The target is the pyocin activator protein PrtN from Pseudomonas.

Target sequence: MKTAFILMAQYDGLAVIPLGRVCADYFPHLSPTKMKIKIACGEIRLPLIAMERSQKSSRGVHVADLAEYIDARRAEAQKGM

Starting nanobody, numbered sequentially along the chain: QVQLVESGGGLVQAGGSLRLSCAASGIILGIEIAGWYRQAPGKERELVAGISSGGSDTYYADSVKGRFTISRDNAKNTVYLQMNSLKPEDTAVYYCAALSRRRDSGTYWGQGTQVTVSS

Here is the predicted structure of the unmutated complex.
Amino acid sequence: MKTAFILMAQYDGLAVIPLGRVCADYFPHLSPTKMKIKIACGEIRLPLIAMERSQKSSRGVHVADLAEYIDARRAEAQKGM
Amino acid sequence: QVQLVESGGGLVQAGGSLRLSCAASGIILGIEIAGWYRQAPGKERELVAGISSGGSDTYYADSVKGRFTISRDNAKNTVYLQMNSLKPEDTAVYYCAALSRRRDSGTYWGQGTQVTVSS
């Protein structure tokens, strides 16, 4: 939960963060296209939200899901290191 | 349409206390987190306190730790911010916000309530 509060502060209360911002802020080595591929293949476990109902709509990440992802990666690093 | 309504702001002398309330006008589904933001003139809005829907997790900005307490009353759909030992630098418009996990919903915001702390 603490990570979610930090993200709320960082994104000024925005609930769904555009994927481009998420990549720039947290996955600087990935383009949004590469990020979508890694999520689709299961390499990155992070739900994507369609901003519209069309198949070509832009994608976003809910701040709570991002917080859970960050916390899970921290927990894995602590165990495997 | 559901709105958040803040109350309890006003003018208070330094060292004084205020209690802000944030009530929902209806039912908001999927609320994960509620919080209080503030914005002073010419400054960026900042998160000062947050609370989980169950009330078990809280957050405070360093500038308010030990002086502000966030709480909630789920029966009344209301979130509170108790502000003690107020300082002139706490002067701002205070906004409550509720973050929904629903994918078709965003964050709900109140209209803001002015808090002014005189020296």

All structures and outcomes here are computed, with each change judged from a predicted interface rather than measured.

## Mutant 1: T58H

T58H, in CDR2, is predicted to be harmless but no help, so the parent sequence stays. Threonine and histidine both only graze the target's Phe5, which may explain the indifference.

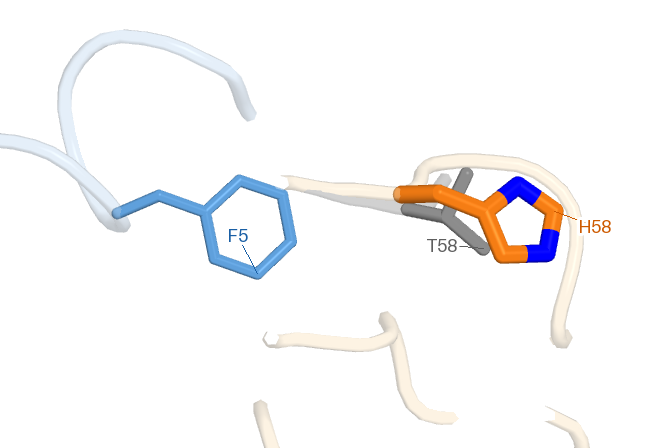
T58H beside target Phe5, with the old side chain gray, the new one orange and target residues blue. Dashes in these pictures mark polar contacts in a single prediction; only those that persist from model to model count as bonds in the text.

## Mutant 2: E32Y/L99I/S105P

By the model, E32Y/L99I/S105P is more likely to bind, and it becomes the parent sequence. In CDR3, Pro105 rests against target Val16, where serine had no lasting contact. Ile99 keeps leucine's contacts with target Met8 and Ala15 but gives up His62. CDR1 position 32 stays unengaged, and binder Asp57 leaves target Phe5. The nonpolar pairing of proline and valine could explain the gain, though the three changes come together.

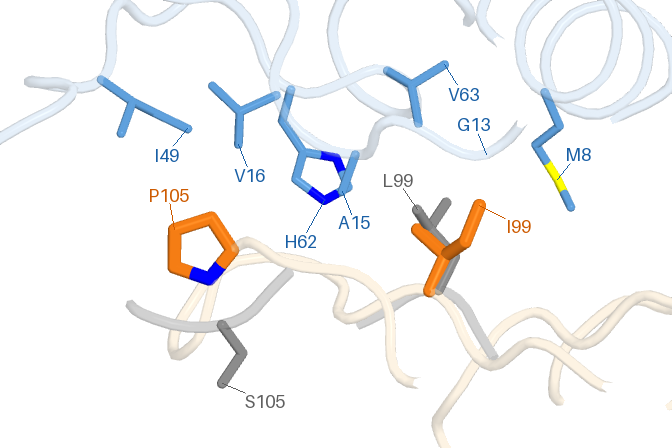
L99I and S105P with target Met8, Ala15, Val16 and His62.

## Mutant 3: D57Y/Y59P/R101S

D57Y/Y59P/R101S is predicted to be very harmful, and the model cannot place the binder reliably. In the parent sequence, Asp57 meets target Met1, Tyr59 meets target Phe5, and Arg101 lies against target Ala64 while forming a salt bridge with Glu68. Disturbing any of these could be responsible.

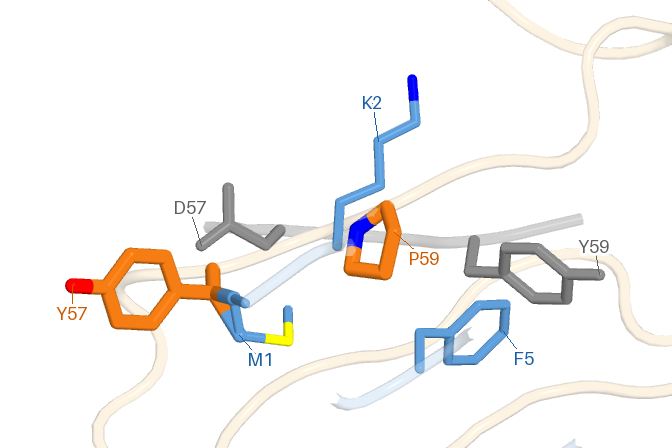
D57Y and Y59P near target Met1, Lys2 and Phe5.

## Mutant 4: I33Y/I99F/S100Y

The model finds I33Y/I99F/S100Y far less likely to bind and offers no trustworthy complex. The binder's Ile33 and Ile99 ordinarily both press on target Met8, and the Ser100 backbone hydrogen-bonds to target His62. Three aromatic rings may overcrowd this area.

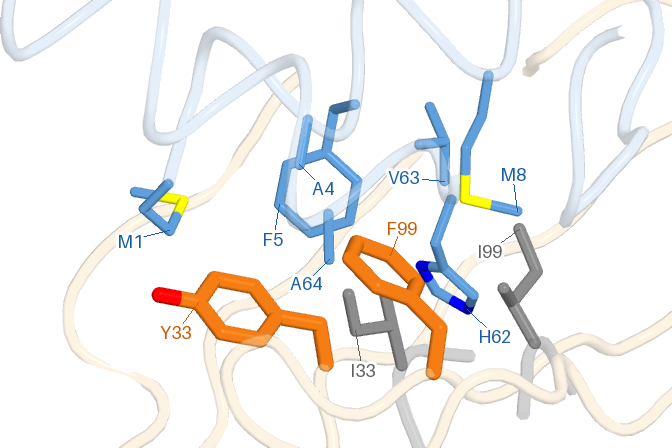
I99F and I33Y among target Phe5, Met8 and His62.

## Mutant 5: S52Q

S52Q leaves predicted binding about the same and is not kept. Serine in this CDR2 position touches target Met1, while the longer glutamine reaches target Phe5 instead. Binder Leu47 also gains Phe5, without evident benefit.

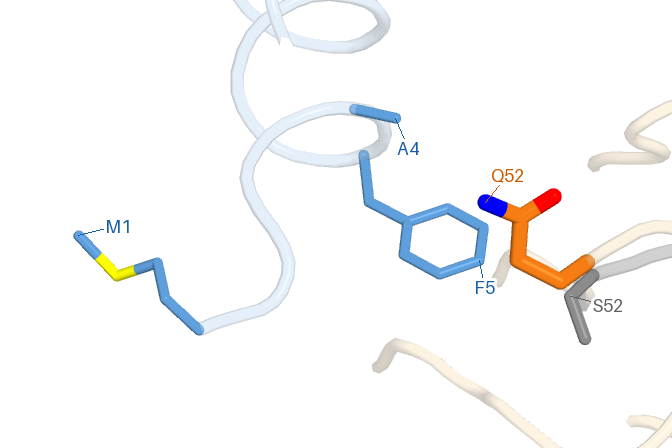
S52Q beside target Met1, Ala4 and Phe5.

## Mutant 6: P105M

P105M is predicted to be harmful. Methionine loses proline's packing against target Val16 and merely brushes target Ala15 and His62. Both side chains are nonpolar, so proline's compact shape or its stiffening of CDR3 probably matters.

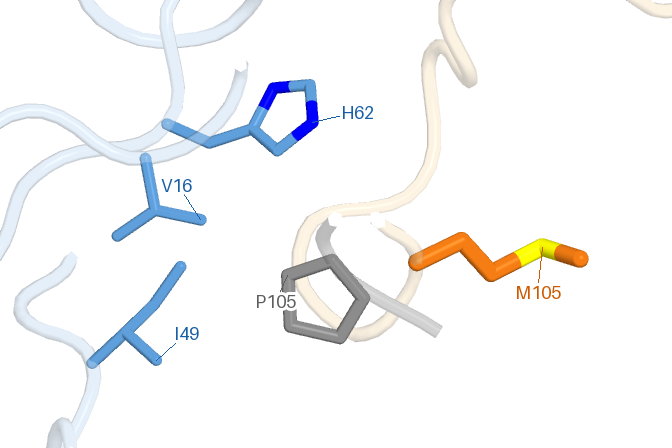
P105M with target Val16, Ile49 and His62.

## Mutant 7: S52R/T58N

With S52R/T58N, binding is far less likely by the model. Arg52 adds target Phe5 to serine's Met1 contact, Asn58 grazes target Lys2 instead of Phe5, and binder Asp57 loses target Met1. A positive charge near the target's amino terminus may be unfavorable, but neither change is tested alone.

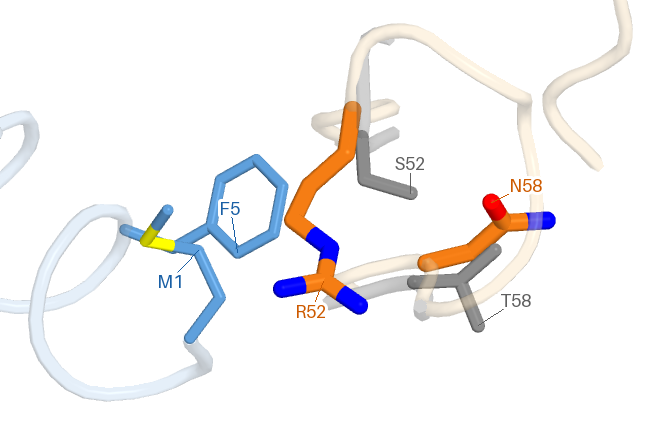
S52R and T58N near target Met1 and Phe5.

## Mutant 8: I33V/S100N/R102N

I33V/S100N/R102N is very harmful in the prediction, leaving no dependable binding geometry. Valine shortens the CDR1 side chain that covers target Phe5 and Met8, a plausible cost. In the parent sequence, Ser100 bonds to target His62 through backbone and Arg102 has no stable partner, but replacing them could still reshape CDR3.

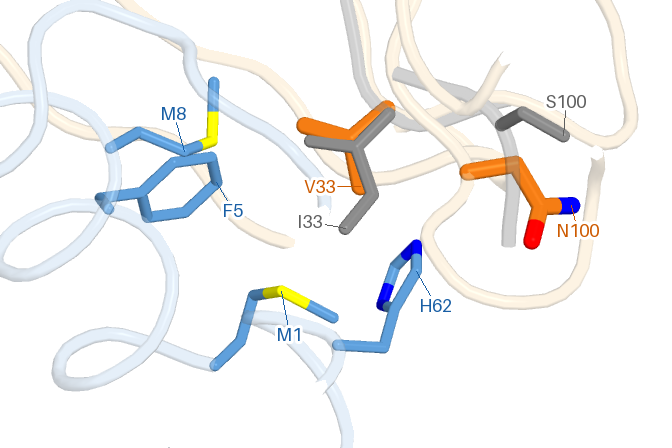
I33V and S100N laid onto the parent's pose, with target Phe5, Met8 and His62.

## Mutant 9: Y59V

Y59V alone makes the nanobody far less likely to bind, by the model, and no convincing complex emerges. Tyr59 in CDR2 lies against target Phe5, and valine probably lacks the reach and broad face to replace that aromatic contact. Losing this tyrosine may also suffice to explain mutant 3.

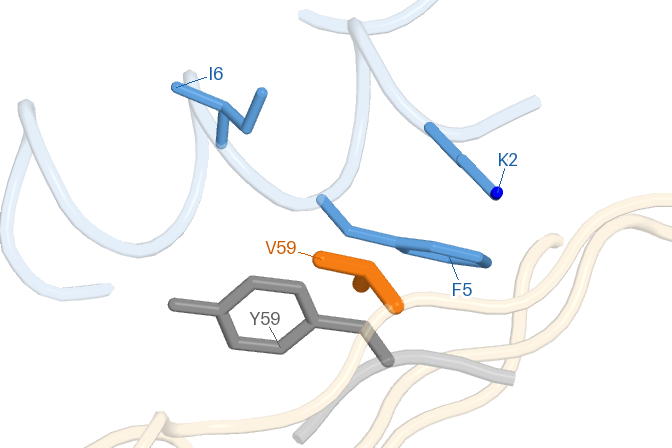
Y59V beside target Lys2, Phe5 and Ile6.

## Mutant 10: I99F/G106I

The CDR3 pair I99F/G106I is predicted to be harmful. Phe99 keeps target Met8 but trades Ala15 for Gly13, and Ile106 loses glycine's faint touch on target Ala15. Binder Ile33 gains target Met1, while Arg101 loses its salt bridge to target Glu68, suggesting that the added bulk shifts the loop.

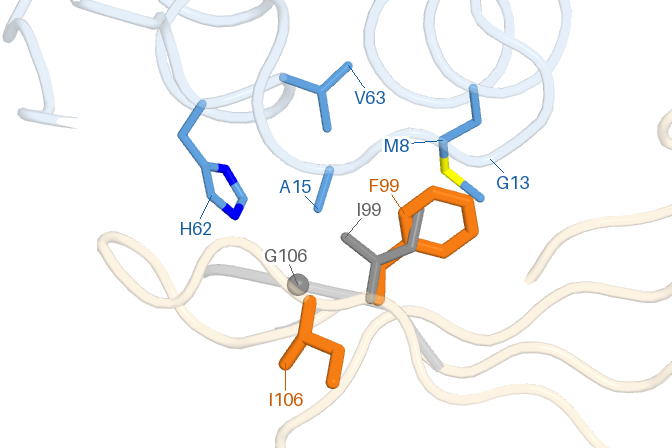
I99F and G106I with target Met8, Gly13 and Ala15.

## Mutant 11: D57N/R101F/R102Q

D57N/R101F/R102Q sharply lowers the modelled likelihood of binding. Position 57 still meets target Met1, and position 102 remains free. Phe101 settles on target His62, giving up arginine's contacts with target Ala64 and Glu68. The lost charge pairing is the likeliest cause, though it is not isolated.

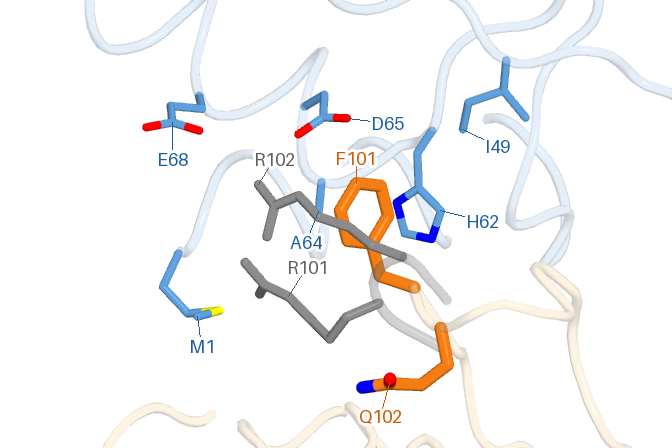
R101F and R102Q near target His62, Ala64, Asp65 and Glu68.

## Mutant 12: L29D

L29D is predicted to be helpful and joins the parent sequence. Neither residue at this CDR1 position holds a contact with the target. Elsewhere, however, binder Tyr32 gains target Ala4 and Ala64, and framework Tyr37 gains packing on target Met8. The effect seems indirect, perhaps because a water-loving aspartate lets the loop settle differently.

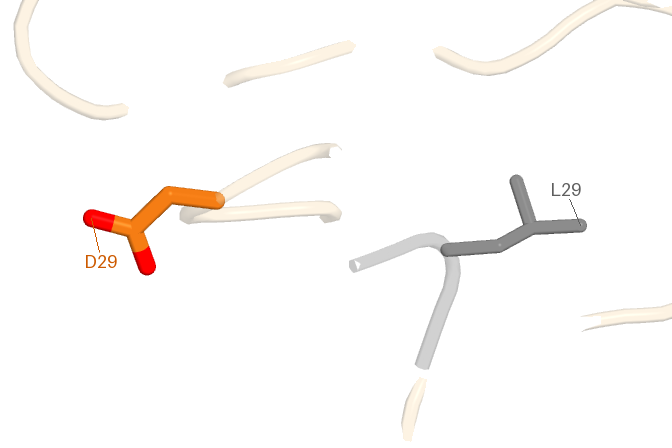
L29D, with the old binder laid onto the new pose and no target residue close enough to draw.

## Mutant 13: A34T/S100V

The model rates A34T/S100V more likely to bind, and both changes are carried forward. Thr34 loses alanine's light touch on target Met8, while Val100 preserves the backbone hydrogen bond to target His62. Binder Ile33 gains target Met1 and Thr107 packs against target Gly13, although Ile99 loses target Val63. Both new residues are beta-branched and may steady an extended backbone, positioning their neighbors.

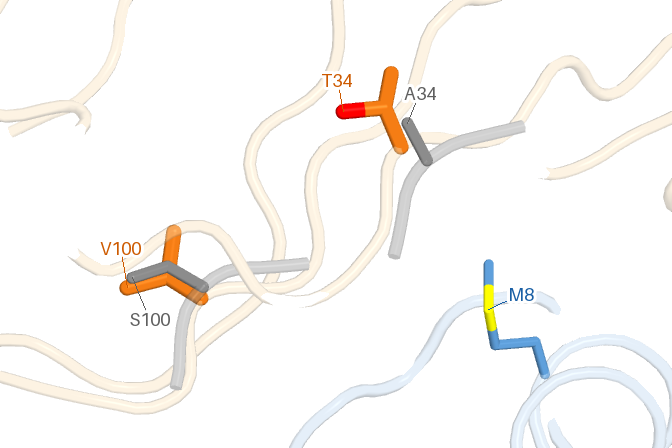
S100V and A34T with target Met8.

## Mutant 14: S52A/R102S

S52A/R102S is harmless by prediction but brings no gain, so the parent sequence stands. Ala52 touches target Met1 as serine does, position 102 still has no regular partner, and binder Asp57 loses target Phe5. Neither the serine's hydroxyl nor this arginine's charge appears necessary.

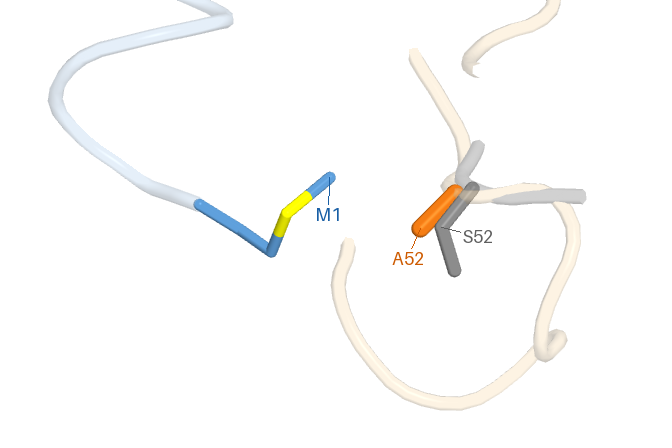
S52A beside target Met1.

## Mutant 15: I33Y/D57N/Y59D

I33Y/D57N/Y59D is far less likely to bind, according to the model, which finds no reliable placement. All three original residues contact target Phe5. Replacing the Tyr59 ring with a charge beside that hydrophobic group is probably costly, in line with Y59V, though the other changes may contribute.

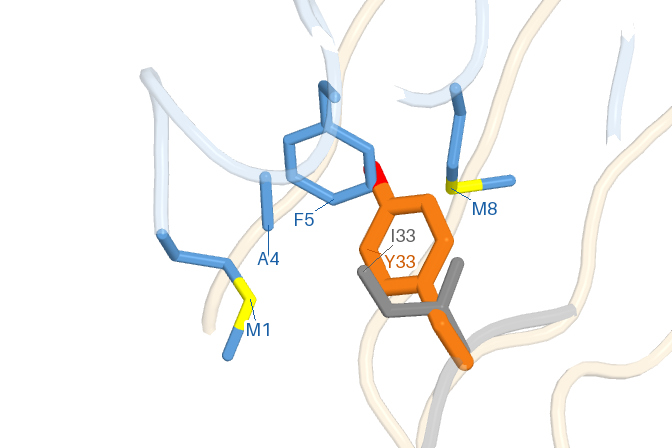
I33Y laid onto the parent's pose, among target Met1, Ala4, Phe5 and Met8.

## Mutant 16: G35W/T58W/V100Q

The prediction for G35W/T58W/V100Q is strongly harmful. Contacts at positions 58 and 100 persist, and Trp35 presses on target Met8, which glycine only skims. However, framework Tyr37 loses its hydrogen bond to the Met8 backbone, and framework Leu47 and Arg45 lose packing on target Met8 and Asp12, respectively. Tryptophan may wedge the surfaces apart.

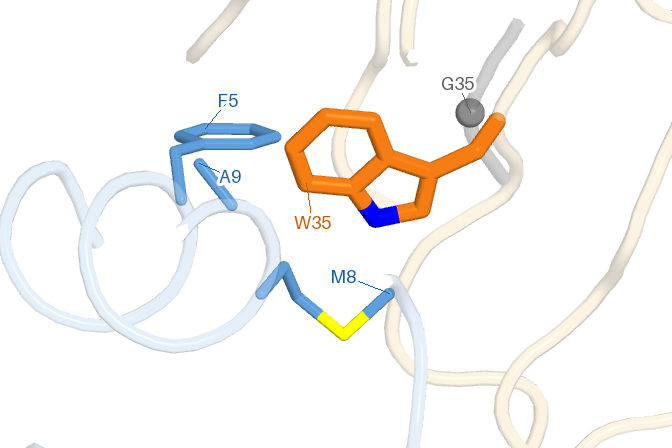
G35W with target Phe5, Met8 and Ala9.

## Mutant 17: G35Q/G50S/I51T

G35Q/G50S/I51T makes binding much less likely in the model, with no credible complex to inspect. In the parent sequence, Gly35 just reaches target Met8, and Gly50 and Ile51 brush target Phe5. The glycines may leave room for these hydrophobic side chains, which polar additions would obstruct.

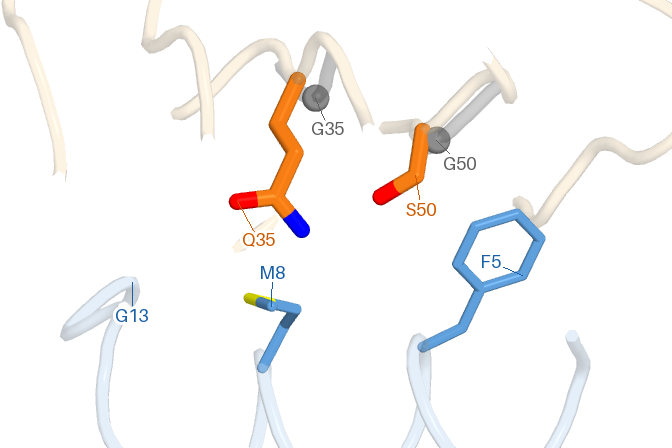
G35Q and G50S near target Phe5, Met8 and Gly13.

## Mutant 18: S52T/I99M/V100L

S52T/I99M/V100L is predicted to be neutral and is not adopted. Thr52 adds target Phe5, Met99 exchanges target Gly13 for His62 and Val63, and Leu100 retains the backbone bond. Binder Ile33, Asp57 and Thr107 lose packing on target Met1, Phe5 and Gly13, respectively, so gains and losses may cancel.

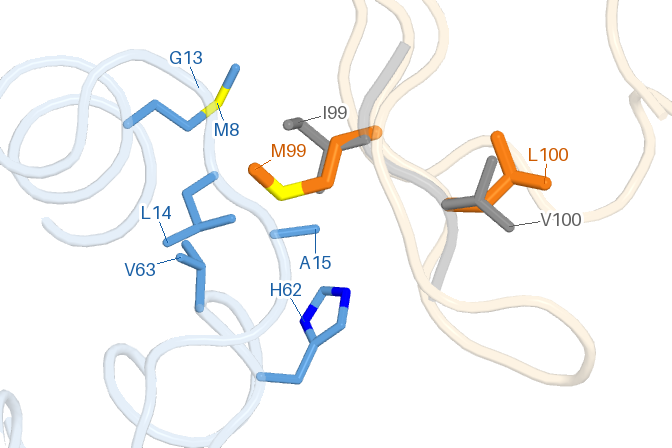
I99M and V100L with target Met8, Ala15, His62 and Val63.

## What PrtN wants from a binder

The best design is mutant 13, carrying L29D/E32Y/A34T/L99I/S100V/S105P. By the model, it is far more likely to bind than the starting nanobody, and its interface is predicted with confidence.

Final sequence: QVQLVESGGGLVQAGGSLRLSCAASGIIDGIYITGWYRQAPGKERELVAGISSGGSDTYYADSVKGRFTISRDNAKNTVYLQMNSLKPEDTAVYYCAAIVRRRDPGTYWGQGTQVTVSS

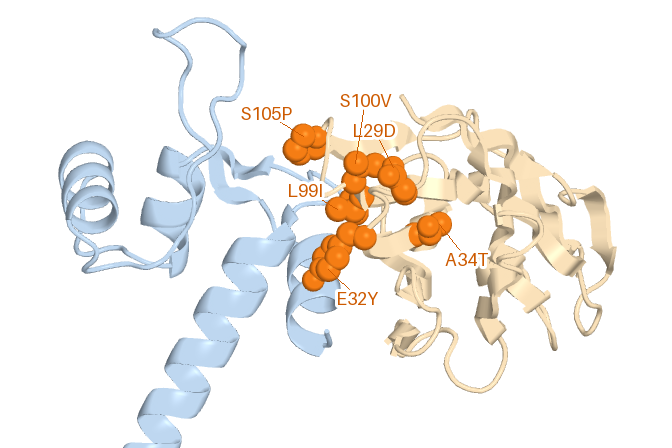
The final complex, with the target pale blue, the binder pale orange and side chains that differ from the start as orange spheres.

The predictions favor hydrophobic cover for the target's helical Phe5 and Met8: an aromatic ring at binder position 59, aliphatic Ile33 and Leu47, and isoleucine or methionine at 99. At the edges, they favor Pro105 against target Val16 and place Tyr32 against target Met1, Ala4 and Ala64.

Polar contacts complete the modelled interface. Binder Arg101 pairs with target Asp65 and Glu68, and Arg45 with target Asp12. Binder Tyr37 and Thr107 hydrogen-bond to the target backbone, though these two, Arg45 and Leu47 are never varied. Position 100 bonds to target His62 through backbone and accommodates valine or leucine. Binder Asp29, and Thr34 together with Val100, seem to help indirectly.

The predictions disfavor replacing binder Tyr59 with valine or Pro105 with methionine. Combined changes also warn, less conclusively, against removing the Arg101 charge, resizing Ile33, filling the space at Gly35 or Gly50, and placing phenylalanine at 99 or arginine at 52.